Side-chain substitutions at a nanobody interface with a gammaproteobacterial protein

The starting design is a nanobody set against a largely helical surface of a putative cytoplasmic protein from Gammaproteobacteria. All structures and changes in binding described here are computed, not measured.

Target sequence: MSSGCGFPGAPASPALTPGCYGCTAPPGVADNVITEVFMQYSNQQRARVIHVEESDRLSFLPYLFGDDFMIAEMQVYALASKMITGYEGGFWHFIRLPDGGGYMMPDCGPVHLVNSENWFDRTVSADAAGIILTSLAINRRLWAHHDCDNAALTHLFRKRDAQLWSHIEFHPECNEIYAALD

Starting nanobody: QVQLQESGGGLVQAGGSLRLSCAASGRTKNLRYMGWFRQAPGKEREFVAAINLKDGSTYDADSVKGRFAISRDNAKNTVYLQMNSLKPEDTAVYYCAARHGKLPDFAPESFLYWGQGTQVTVSS

A model of the two together, with the target as the first chain:
Amino acid sequence: MSSGCGFPGAPASPALTPGCYGCTAPPGVADNVITEVFMQYSNQQRARVIHVEESDRLSFLPYLFGDDFMIAEMQVYALASKMITGYEGGFWHFIRLPDGGGYMMPDCGPVHLVNSENWFDRTVSADAAGIILTSLAINRRLWAHHDCDNAALTHLFRKRDAQLWSHIEFHPECNEIYAALD
Amino acid sequence: QVQLQESGGGLVQAGGSLRLSCAASGRTKNLRYMGWFRQAPGKEREFVAAINLKDGSTYDADSVKGRFAISRDNAKNTVYLQMNSLKPEDTAVYYCAARHGKLPDFAPESFLYWGQGTQVTVSS
């Protein structure tokens, strides 16, 4: 489970280039909202998700998955082993969404992810992979809780599912994530 | 983003029929389910019918089984609810809804996209 990871340096810069702060429009467009809005977004991109700090890791999974947190976490790792080519375990980041819920994300570079059920077979970022695997785990656990008539966990997992889908809608890799989850 | 627009509501006498339509636009190709919910005043929104957009399977609430039928027109990206043998208790605002991915049930909380609703009133 935890072999082969540790704390490699921060993921390659999450596209926080120097031009992300308050720059003007591309050449020739002074008031084009593209440049001004684009440069502000490096801070906004970081504010759209919250990386869970080391001191909060023990509380995050119970927050995310309720009393089912050990099983749900194991489902994420099982899906990673099945779907990520060459998966060897490692450290996982926990990501909180400001509007509620969150996901788990492997600490690695881009991964080759395969979903044989829908013939998805592509390389995606670790962030997209984490979202895909967490969404699948949430859905599998939702079915399990529903089938066992666990009303409280069914309600929680419906909410976590909806929260993650709302985040996917605005993700830069939304088309890949939609395809993987189709 | 997916946008849903309902039409076809109105006033009808008991025993009559109406057909509701829901047109979807935007990023529709990855939707798994479209369906109908309804809400009477002072009551919770309840499931009416849904269709799986991938395999055509349909699902009906027990309260409407045999009277309502959901169908789709893939060419127009539109889903229909044929409502026959209408009763006064069918009076409600009818909402079109849609989502990605499979569901174990059709709870309103599981649907991501919603229309504005169309009123159906069944007179005695």
């Amino acid at each position: 489970m935890s072999s082969g990871c540790g704390f490699p340096g921060a993921p390659a810069s999450p596209a926080l280039t120097p031009g992300c702060y308050g720059c003007t429009a591309p050449p020739g467009v002074a008031d084009n909202v593209i440049t001004e809005v684009f440069m502000q977004y490096s801070n906004q991109q970081r504010a759209r998700v919250i990386h869970v700090e080391e001191s909060d890791r023990l509380s995050f999974l119970p927050y995310l998955f309720g009393d089912d947190f050990m099983i749900a976490e194991m489902q994420v790792y099982a899906l990673a082993s099945k779907m990520i080519t060459g998966y060897e375990g490692g450290f996982w980041h926990f990501i909180r969404l400001p509007d509620g819920g969150g996901y788990m994300m492997p600490d690695c570079g881009p991964v080759h992810l395969v979903n044989s059920e829908n013939w998805f077979d592509r390389t995606v970022s670790a962030d997209a992979a984490g979202i895909i695997l967490t969404s699948l785990a949430i859905n599998r656990r939702l079915w399990a809780h529903h089938d066992c008539d666990n009303a409280a966990l069914t309600h929680l997992f419906r909410k976590r599912d909806a929260q993650l889908w709302s985040h996917i809608e605005f993700h830069p890799e939304c088309n890949e994530i939609y395809a993987a989850l189709d | 983003q997916v946008q849903l627009q309902e039409s076809g509501g109105g006033l009808v006498q008991a025993g009559g029929s109406l057909r509701l339509s829901c047109a979807a636009s935007g990023r529709t190709k990855n939707l798994r389910y479209m369906g109908w919910f309804r809400q009477a005043p002072g009551k919770e929104r309840e499931f009416v019918a849904a269709i799986n957009l991938k395999d055509g399977s349909t699902y009906d609430a027990d309260s409407v089984k045999g009277r309502f039928a959901i169908s789709r027109d893939n060419a127009k990206n539109t889903v229909y609810l044929q409502m026959n043998s209408l009763k006064p208790e069918d009076t409600a605002v009818y909402y079109c809804a849609a989502r990605h991915g499979k569901l174990p049930d059709f709870a309103p909380e599981s649907f991501l996209y919603w229309g504005q609703g169309t009123q159906v009133t069944v007179s005695s």

Residues are numbered sequentially along each chain, not by an antibody scheme. The binder's third complementarity-determining region (CDR3) supplies most of the interface, meeting target Leu142, Trp143, Arg158, Trp165 and their neighbours. CDR1 rests on target Tyr178, CDR2 forms a salt bridge with target Asp182, and the binder's N-terminal Gln1 hydrogen-bonds to target Glu169. Each mutant is made from, and compared with, the best design so far, called the incumbent.

1. Pro104Val replaces a CDR3 proline that lies against target Leu142, Trp143 and His146. In this mutant, predicted recognition of the target is poorer than in the starting design. Valine meets the same residues, but the binder shifts and its Lys102 loses a backbone hydrogen bond to target Asn139. The proline ring may help set the loop's shape in this design, and it is retained.

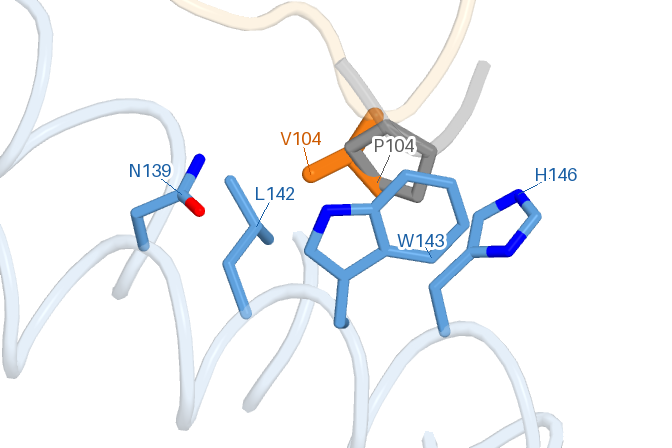
Pro104Val beside target Asn139, Leu142, Trp143 and His146, with the old side chain gray, the new one orange and target residues blue. Dashes in these pictures mark polar contacts in a single prediction; the text follows the consensus of the predictions, so the two can differ.

2. Gly101Asn/Ser110Met changes a CDR3 glycine with no stable contact and a serine that only grazes target Arg158. When it comes to this pair, modelled binding gets better, and the mutant becomes the incumbent. Asn101 hydrogen-bonds to target Asn139 and Asp161 and leans on Trp165, while Met110 lies across target Leu142, Arg158 and Asp161. The binder resettles, engaging target Asp182 through Arg32 and Lys102 and giving up the salt bridge from its Arg99 to target Asp161. Both new side chains plausibly use surface that was left vacant, although their contributions cannot be separated.

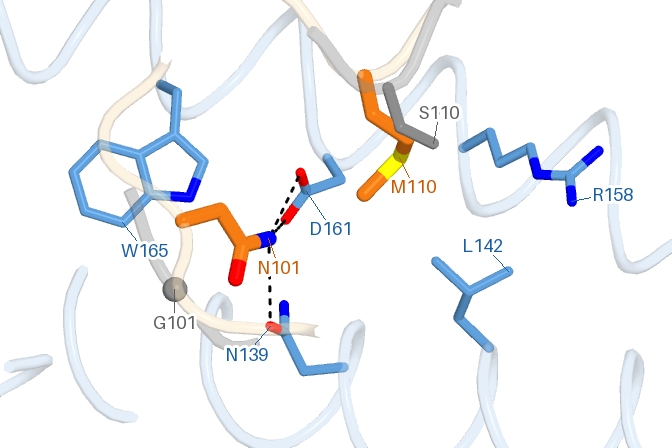
Gly101Asn/Ser110Met with target Asn139, Leu142, Arg158, Asp161 and Trp165.

3. Asn101Ser/Asp105Glu shortens the residue bonded to target Asn139 and Asp161 and lengthens the CDR3 aspartate paired with target Arg158. Once these substitutions are made, the predicted interaction is severely undermined. Glu105 keeps the salt bridge, and Ser101 still touches target Trp165 but makes neither hydrogen bond. Serine's shorter reach is the likelier cause, though the glutamate may share the blame.

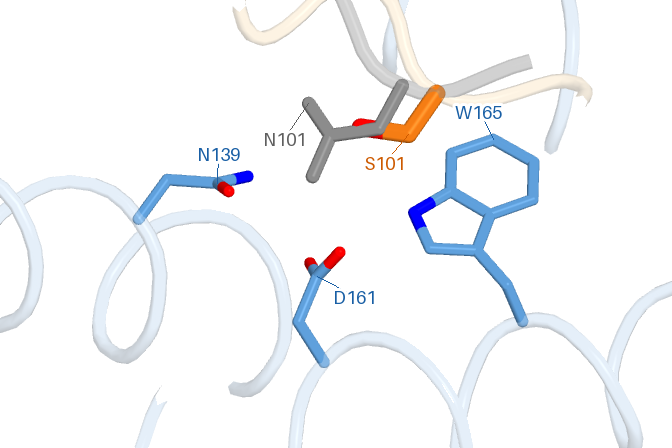
Asn101Ser with target Asn139, Asp161 and Trp165.

4. Pro104Leu alters the proline again, which now rests only on target Trp143. With leucine introduced, computed affinity holds about steady, and the incumbent stays. Leu104 finds no lasting partner, while binder Leu103 trades target Leu142 for Asn139 and binder Glu109 reaches target Arg158. These adjustments may offset the lost packing.

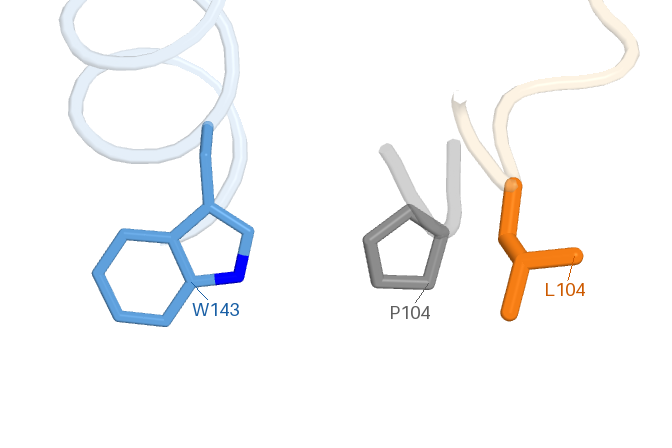
Pro104Leu with target Trp143.

5. Arg27Met/Arg32Lys replaces two CDR1 arginines, the first hydrogen-bonded to the backbone of target Glu169 and the second salt-bridged to target Asp182. In this mutant, modelled recognition is poorer than in the incumbent. Met27 makes no stable contact, Lys32 preserves the salt bridge, and the binder moves on the target. The lost hydrogen bond or the different geometry of lysine could be responsible.

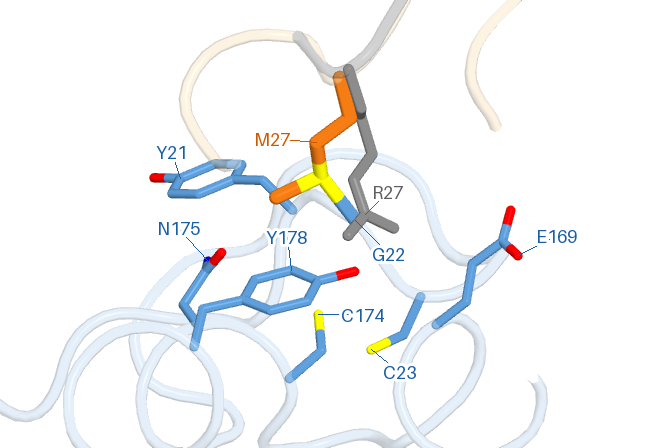
Arg27Met with target residues including Glu169, Cys174, Asn175 and Tyr178.

6. Asn30Leu/Asp105Trp puts hydrophobic residues in place of a CDR1 asparagine on target Tyr178 and the aspartate paired with target Arg158. For this combination, predicted binding gets worse. Leu30 stays on Tyr178, and Trp105 spreads over target Leu142, Trp143 and His146, hydrogen-bonding to the histidine. The added packing apparently fails to repay the loss of the salt bridge and of binder Met110's contact with target Leu142.

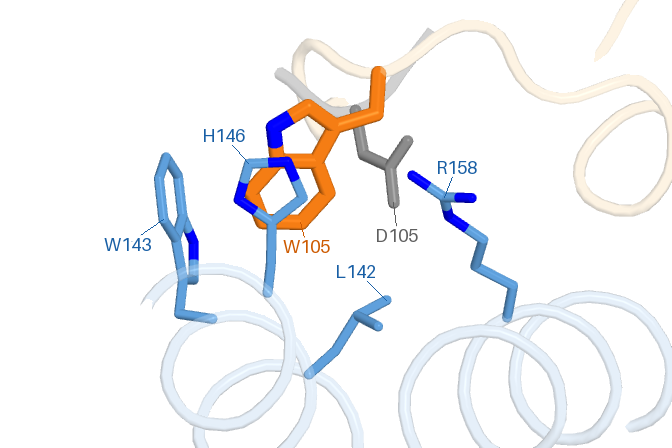
Asp105Trp with target Leu142, Trp143, His146 and Arg158.

7. His100Ile exchanges a CDR3 histidine lying against target Trp165 and Tyr178. Once it is made, the computed interaction is weakened. Isoleucine touches both rings too, although binder Gln1 loses its backbone hydrogen bond to target Glu169. A branched aliphatic side chain may suit these aromatic residues less well than a flat, polar group does.

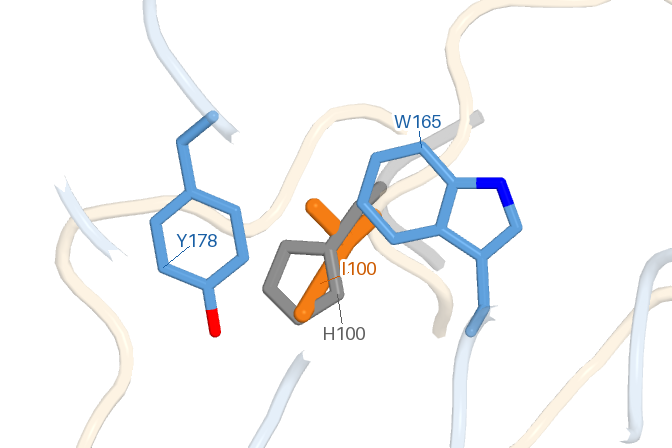
His100Ile with target Trp165 and Tyr178.

8. Asn30Tyr/His100Arg changes two residues that touch target Tyr178, the histidine also meeting Trp165. With both introduced, predicted affinity rises, and this mutant becomes the incumbent. Tyr30 extends from target Tyr178 to Ala179 and Asp182, and Arg100 keeps both aromatic partners, while binder Lys54 loses its salt bridge to Asp182. The gain may come from tyrosine's broader coverage, from cation–π attraction between arginine and the rings, or from both.

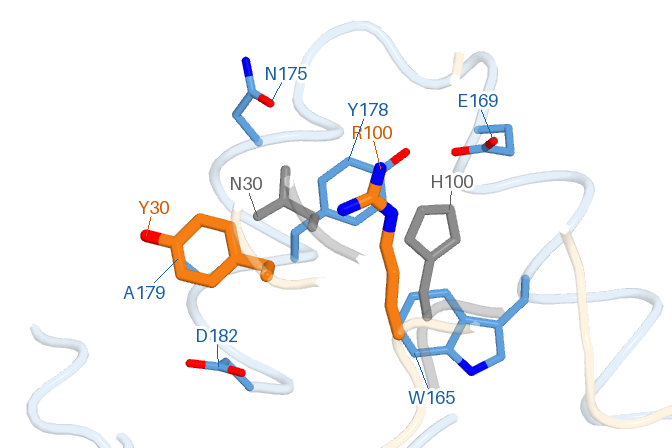
Asn30Tyr/His100Arg with target residues including Trp165, Tyr178, Ala179 and Asp182.

9. Arg27Phe replaces an arginine that now only brushes target Cys174 and Asn175. In this mutant, modelled recognition is about equal to that of the incumbent, which is kept. Phenylalanine settles against target Asn175 and Tyr178, suggesting that extra packing from this position adds little.

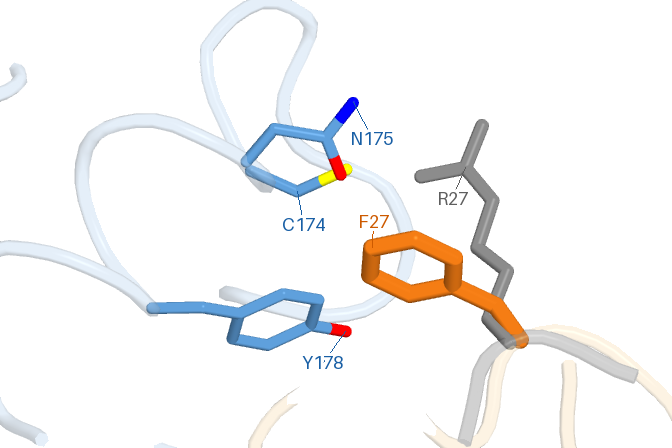
Arg27Phe with target Cys174, Asn175 and Tyr178.

10. Tyr30Glu/Arg32Gly removes the ring covering target Tyr178, Ala179 and Asp182, along with the arginine paired with Asp182. Here, predicted binding gets worse. Glu30 reaches only Tyr178, Gly32 has no stable contact, and the binder shifts, restoring the salt bridge from its Lys54. Reduced packing and a more negative CDR1 near an acidic target residue probably outweigh that recovery.

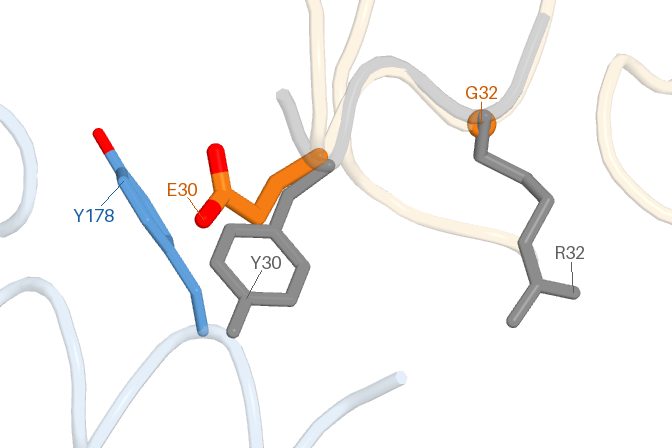
Tyr30Glu/Arg32Gly with target Tyr178, the old binder superimposed on the new pose.

11. Leu103Phe enlarges a CDR3 leucine seated on target Leu142 and Trp143. Once this substitution is made, the modelled interaction is undermined. The ring additionally reaches target His146 and Arg158, but binder Asn101 loses its hydrogen bond to Asn139, and binder Ala107 and Met110 part from Arg158 and Leu142 respectively. The bulkier residue seems to gain its contacts at its neighbours' expense.

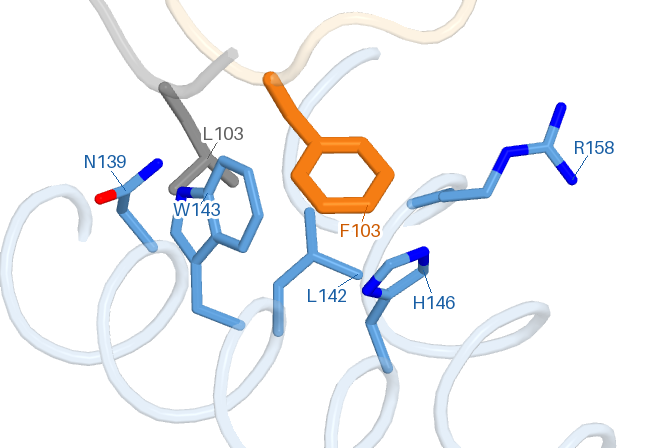
Leu103Phe with target Asn139, Leu142, Trp143, His146 and Arg158.

12. Lys29Leu/Arg100Tyr changes a CDR1 lysine with no regular partner and the arginine on target Trp165 and Tyr178. With these introduced, computed affinity falls sharply. Leu29 remains unengaged and Tyr100 touches both rings, but binder Asn101 loses its hydrogen bonds to target Asn139 and Asp161, and binder Leu103 leaves target Leu142. Polar contacts gained elsewhere do not compensate. A rigid, uncharged ring at position 100 may disturb the adjoining loop, although an effect of Leu29 cannot be excluded.

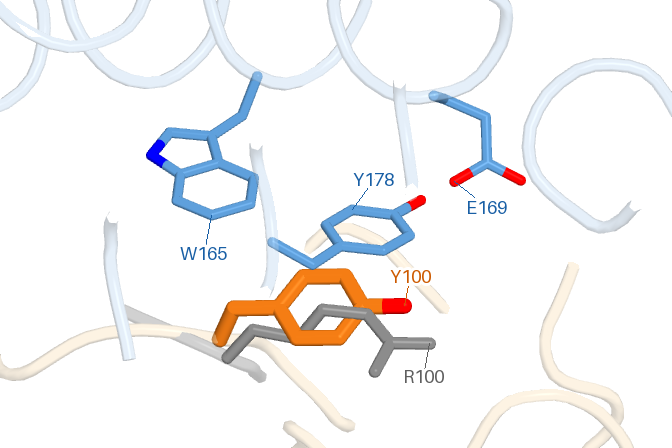
Arg100Tyr with target Trp165, Glu169 and Tyr178.

13. Arg27Ser/Tyr30Arg replaces the arginine skimming target Cys174 and Asn175 and the tyrosine over Tyr178, Ala179 and Asp182. In this mutant, predicted recognition is poorer than in the incumbent. Ser27 has no lasting contact, whereas Arg30 keeps the tyrosine's partners and adds a salt bridge to Asp182. The cost may lie in CDR3, where Asn101 loses its bond to target Asn139 and Leu103 comes away from target Leu142 and Trp143, even as binder Lys102 and Pro104 pick up contacts there.

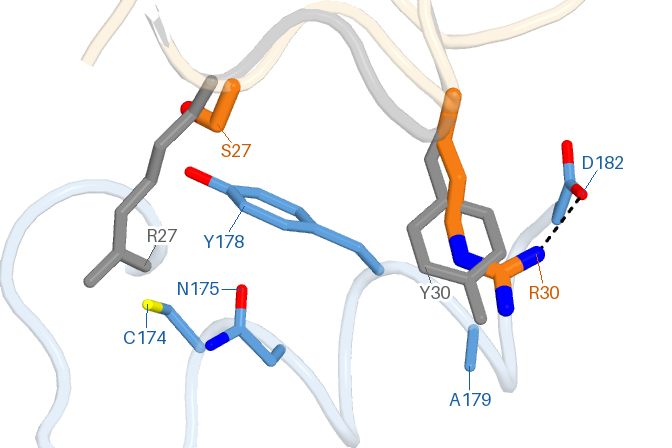
Arg27Ser/Tyr30Arg with target Cys174, Asn175, Tyr178, Ala179 and Asp182.

14. Leu103Tyr/Asp105Lys enlarges the leucine on target Leu142 and Trp143 and reverses the charge facing target Arg158. When it comes to this pair, modelled binding gets much worse. Tyr103 holds only Trp143, while Lys105 touches that ring and pairs with target Asp147 instead of Arg158. The binder is displaced, drawing Tyr30 off target Ala179 and Asp182 and Arg100 off target Tyr178. Charge reversal and added bulk may both contribute to a disturbance that spreads across the interface.

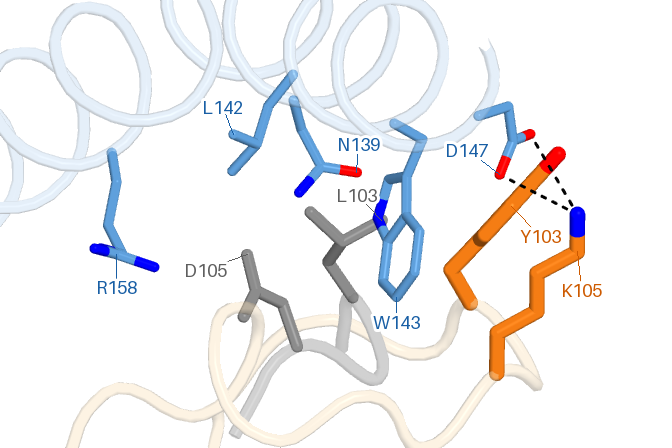
Leu103Tyr/Asp105Lys with target Asn139, Leu142, Trp143, Asp147 and Arg158.

15. Arg99Lys alters a CDR3 arginine that paired with target Asp161 in the starting design but has no stable contact in the incumbent. Once it is made, the predicted interaction is strengthened, and the mutant becomes the incumbent. Lys99 likewise stays clear of the target, so the contacts do not explain the gain.

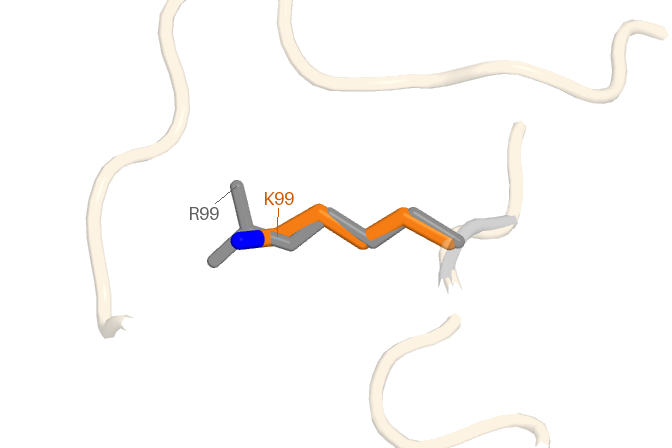
Arg99Lys, with the old binder superimposed on the new pose and no target residue near enough to draw.

16. Tyr30Phe/Leu103Met removes the hydroxyl from the ring on target Tyr178, Ala179 and Asp182, and replaces the leucine now touching target Asn139, Leu142 and Trp143. With both introduced, computed affinity holds roughly steady, and the incumbent is kept. Each new residue retains its predecessor's partners, suggesting that the hydroxyl is dispensable and that a flexible, non-aromatic chain can stand in for leucine.

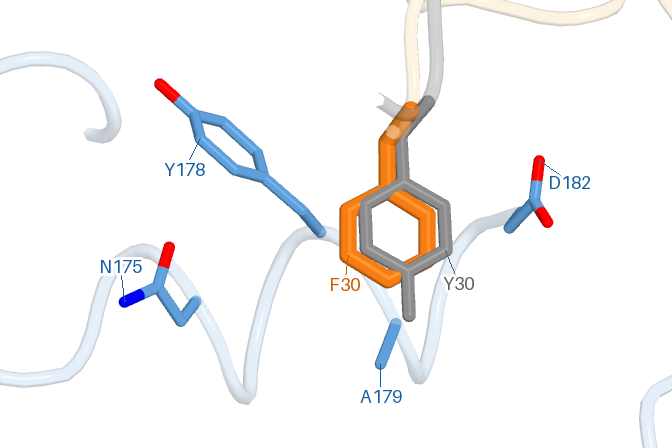
Tyr30Phe with target Asn175, Tyr178, Ala179 and Asp182.

The best design overall is mutant 15, which carries Asn30Tyr/Arg99Lys/His100Arg/Gly101Asn/Ser110Met. It is predicted to bind far better than the starting design, and its interface is modelled with confidence.

Final sequence: QVQLQESGGGLVQAGGSLRLSCAASGRTKYLRYMGWFRQAPGKEREFVAAINLKDGSTYDADSVKGRFAISRDNAKNTVYLQMNSLKPEDTAVYYCAAKRNKLPDFAPEMFLYWGQGTQVTVSS

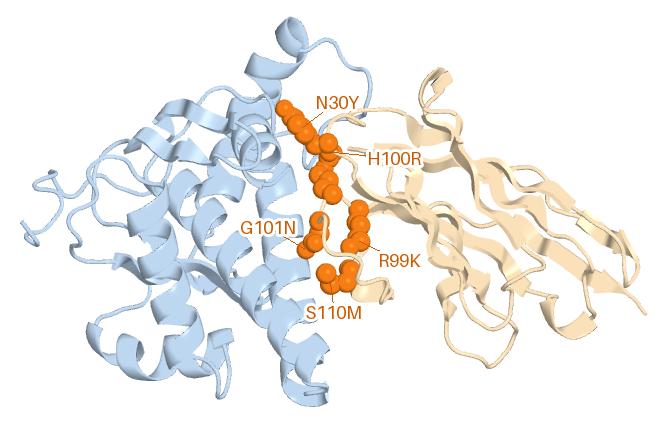
The final complex, with the target pale blue, the binder pale orange and side chains that differ from the start as orange spheres.

The predictions favour a binder whose CDR3 combines polar anchors with moderately sized hydrophobic residues. Binder Asn101 links target Asn139 and Asp161, Asp105 pairs with target Arg158, and Arg100 lies on target Trp165 and Tyr178. Leucine or methionine at binder position 103 covers target Leu142 and Trp143, with Met110 alongside on Leu142 and Arg158. In CDR1, the preference is for an aromatic ring at position 30, over target Tyr178 and Ala179, and for Arg32 opposite target Asp182. Binder Gln1 and Tyr113 hold target Glu169, though neither is varied here, and lysine is favoured over arginine at position 99 without an evident structural reason.

The predictions disfavour Ile100, Phe103 and, in the starting design, Val104, each tested alone. Paired substitutions argue less directly against Tyr100, Ser101 and Tyr103, against replacing Arg32 or Asp105, and against non-aromatic residues at position 30. More generally, they give no reward for new contacts that cost the hydrogen bonds of binder Asn101 or the salt bridge of binder Asp105.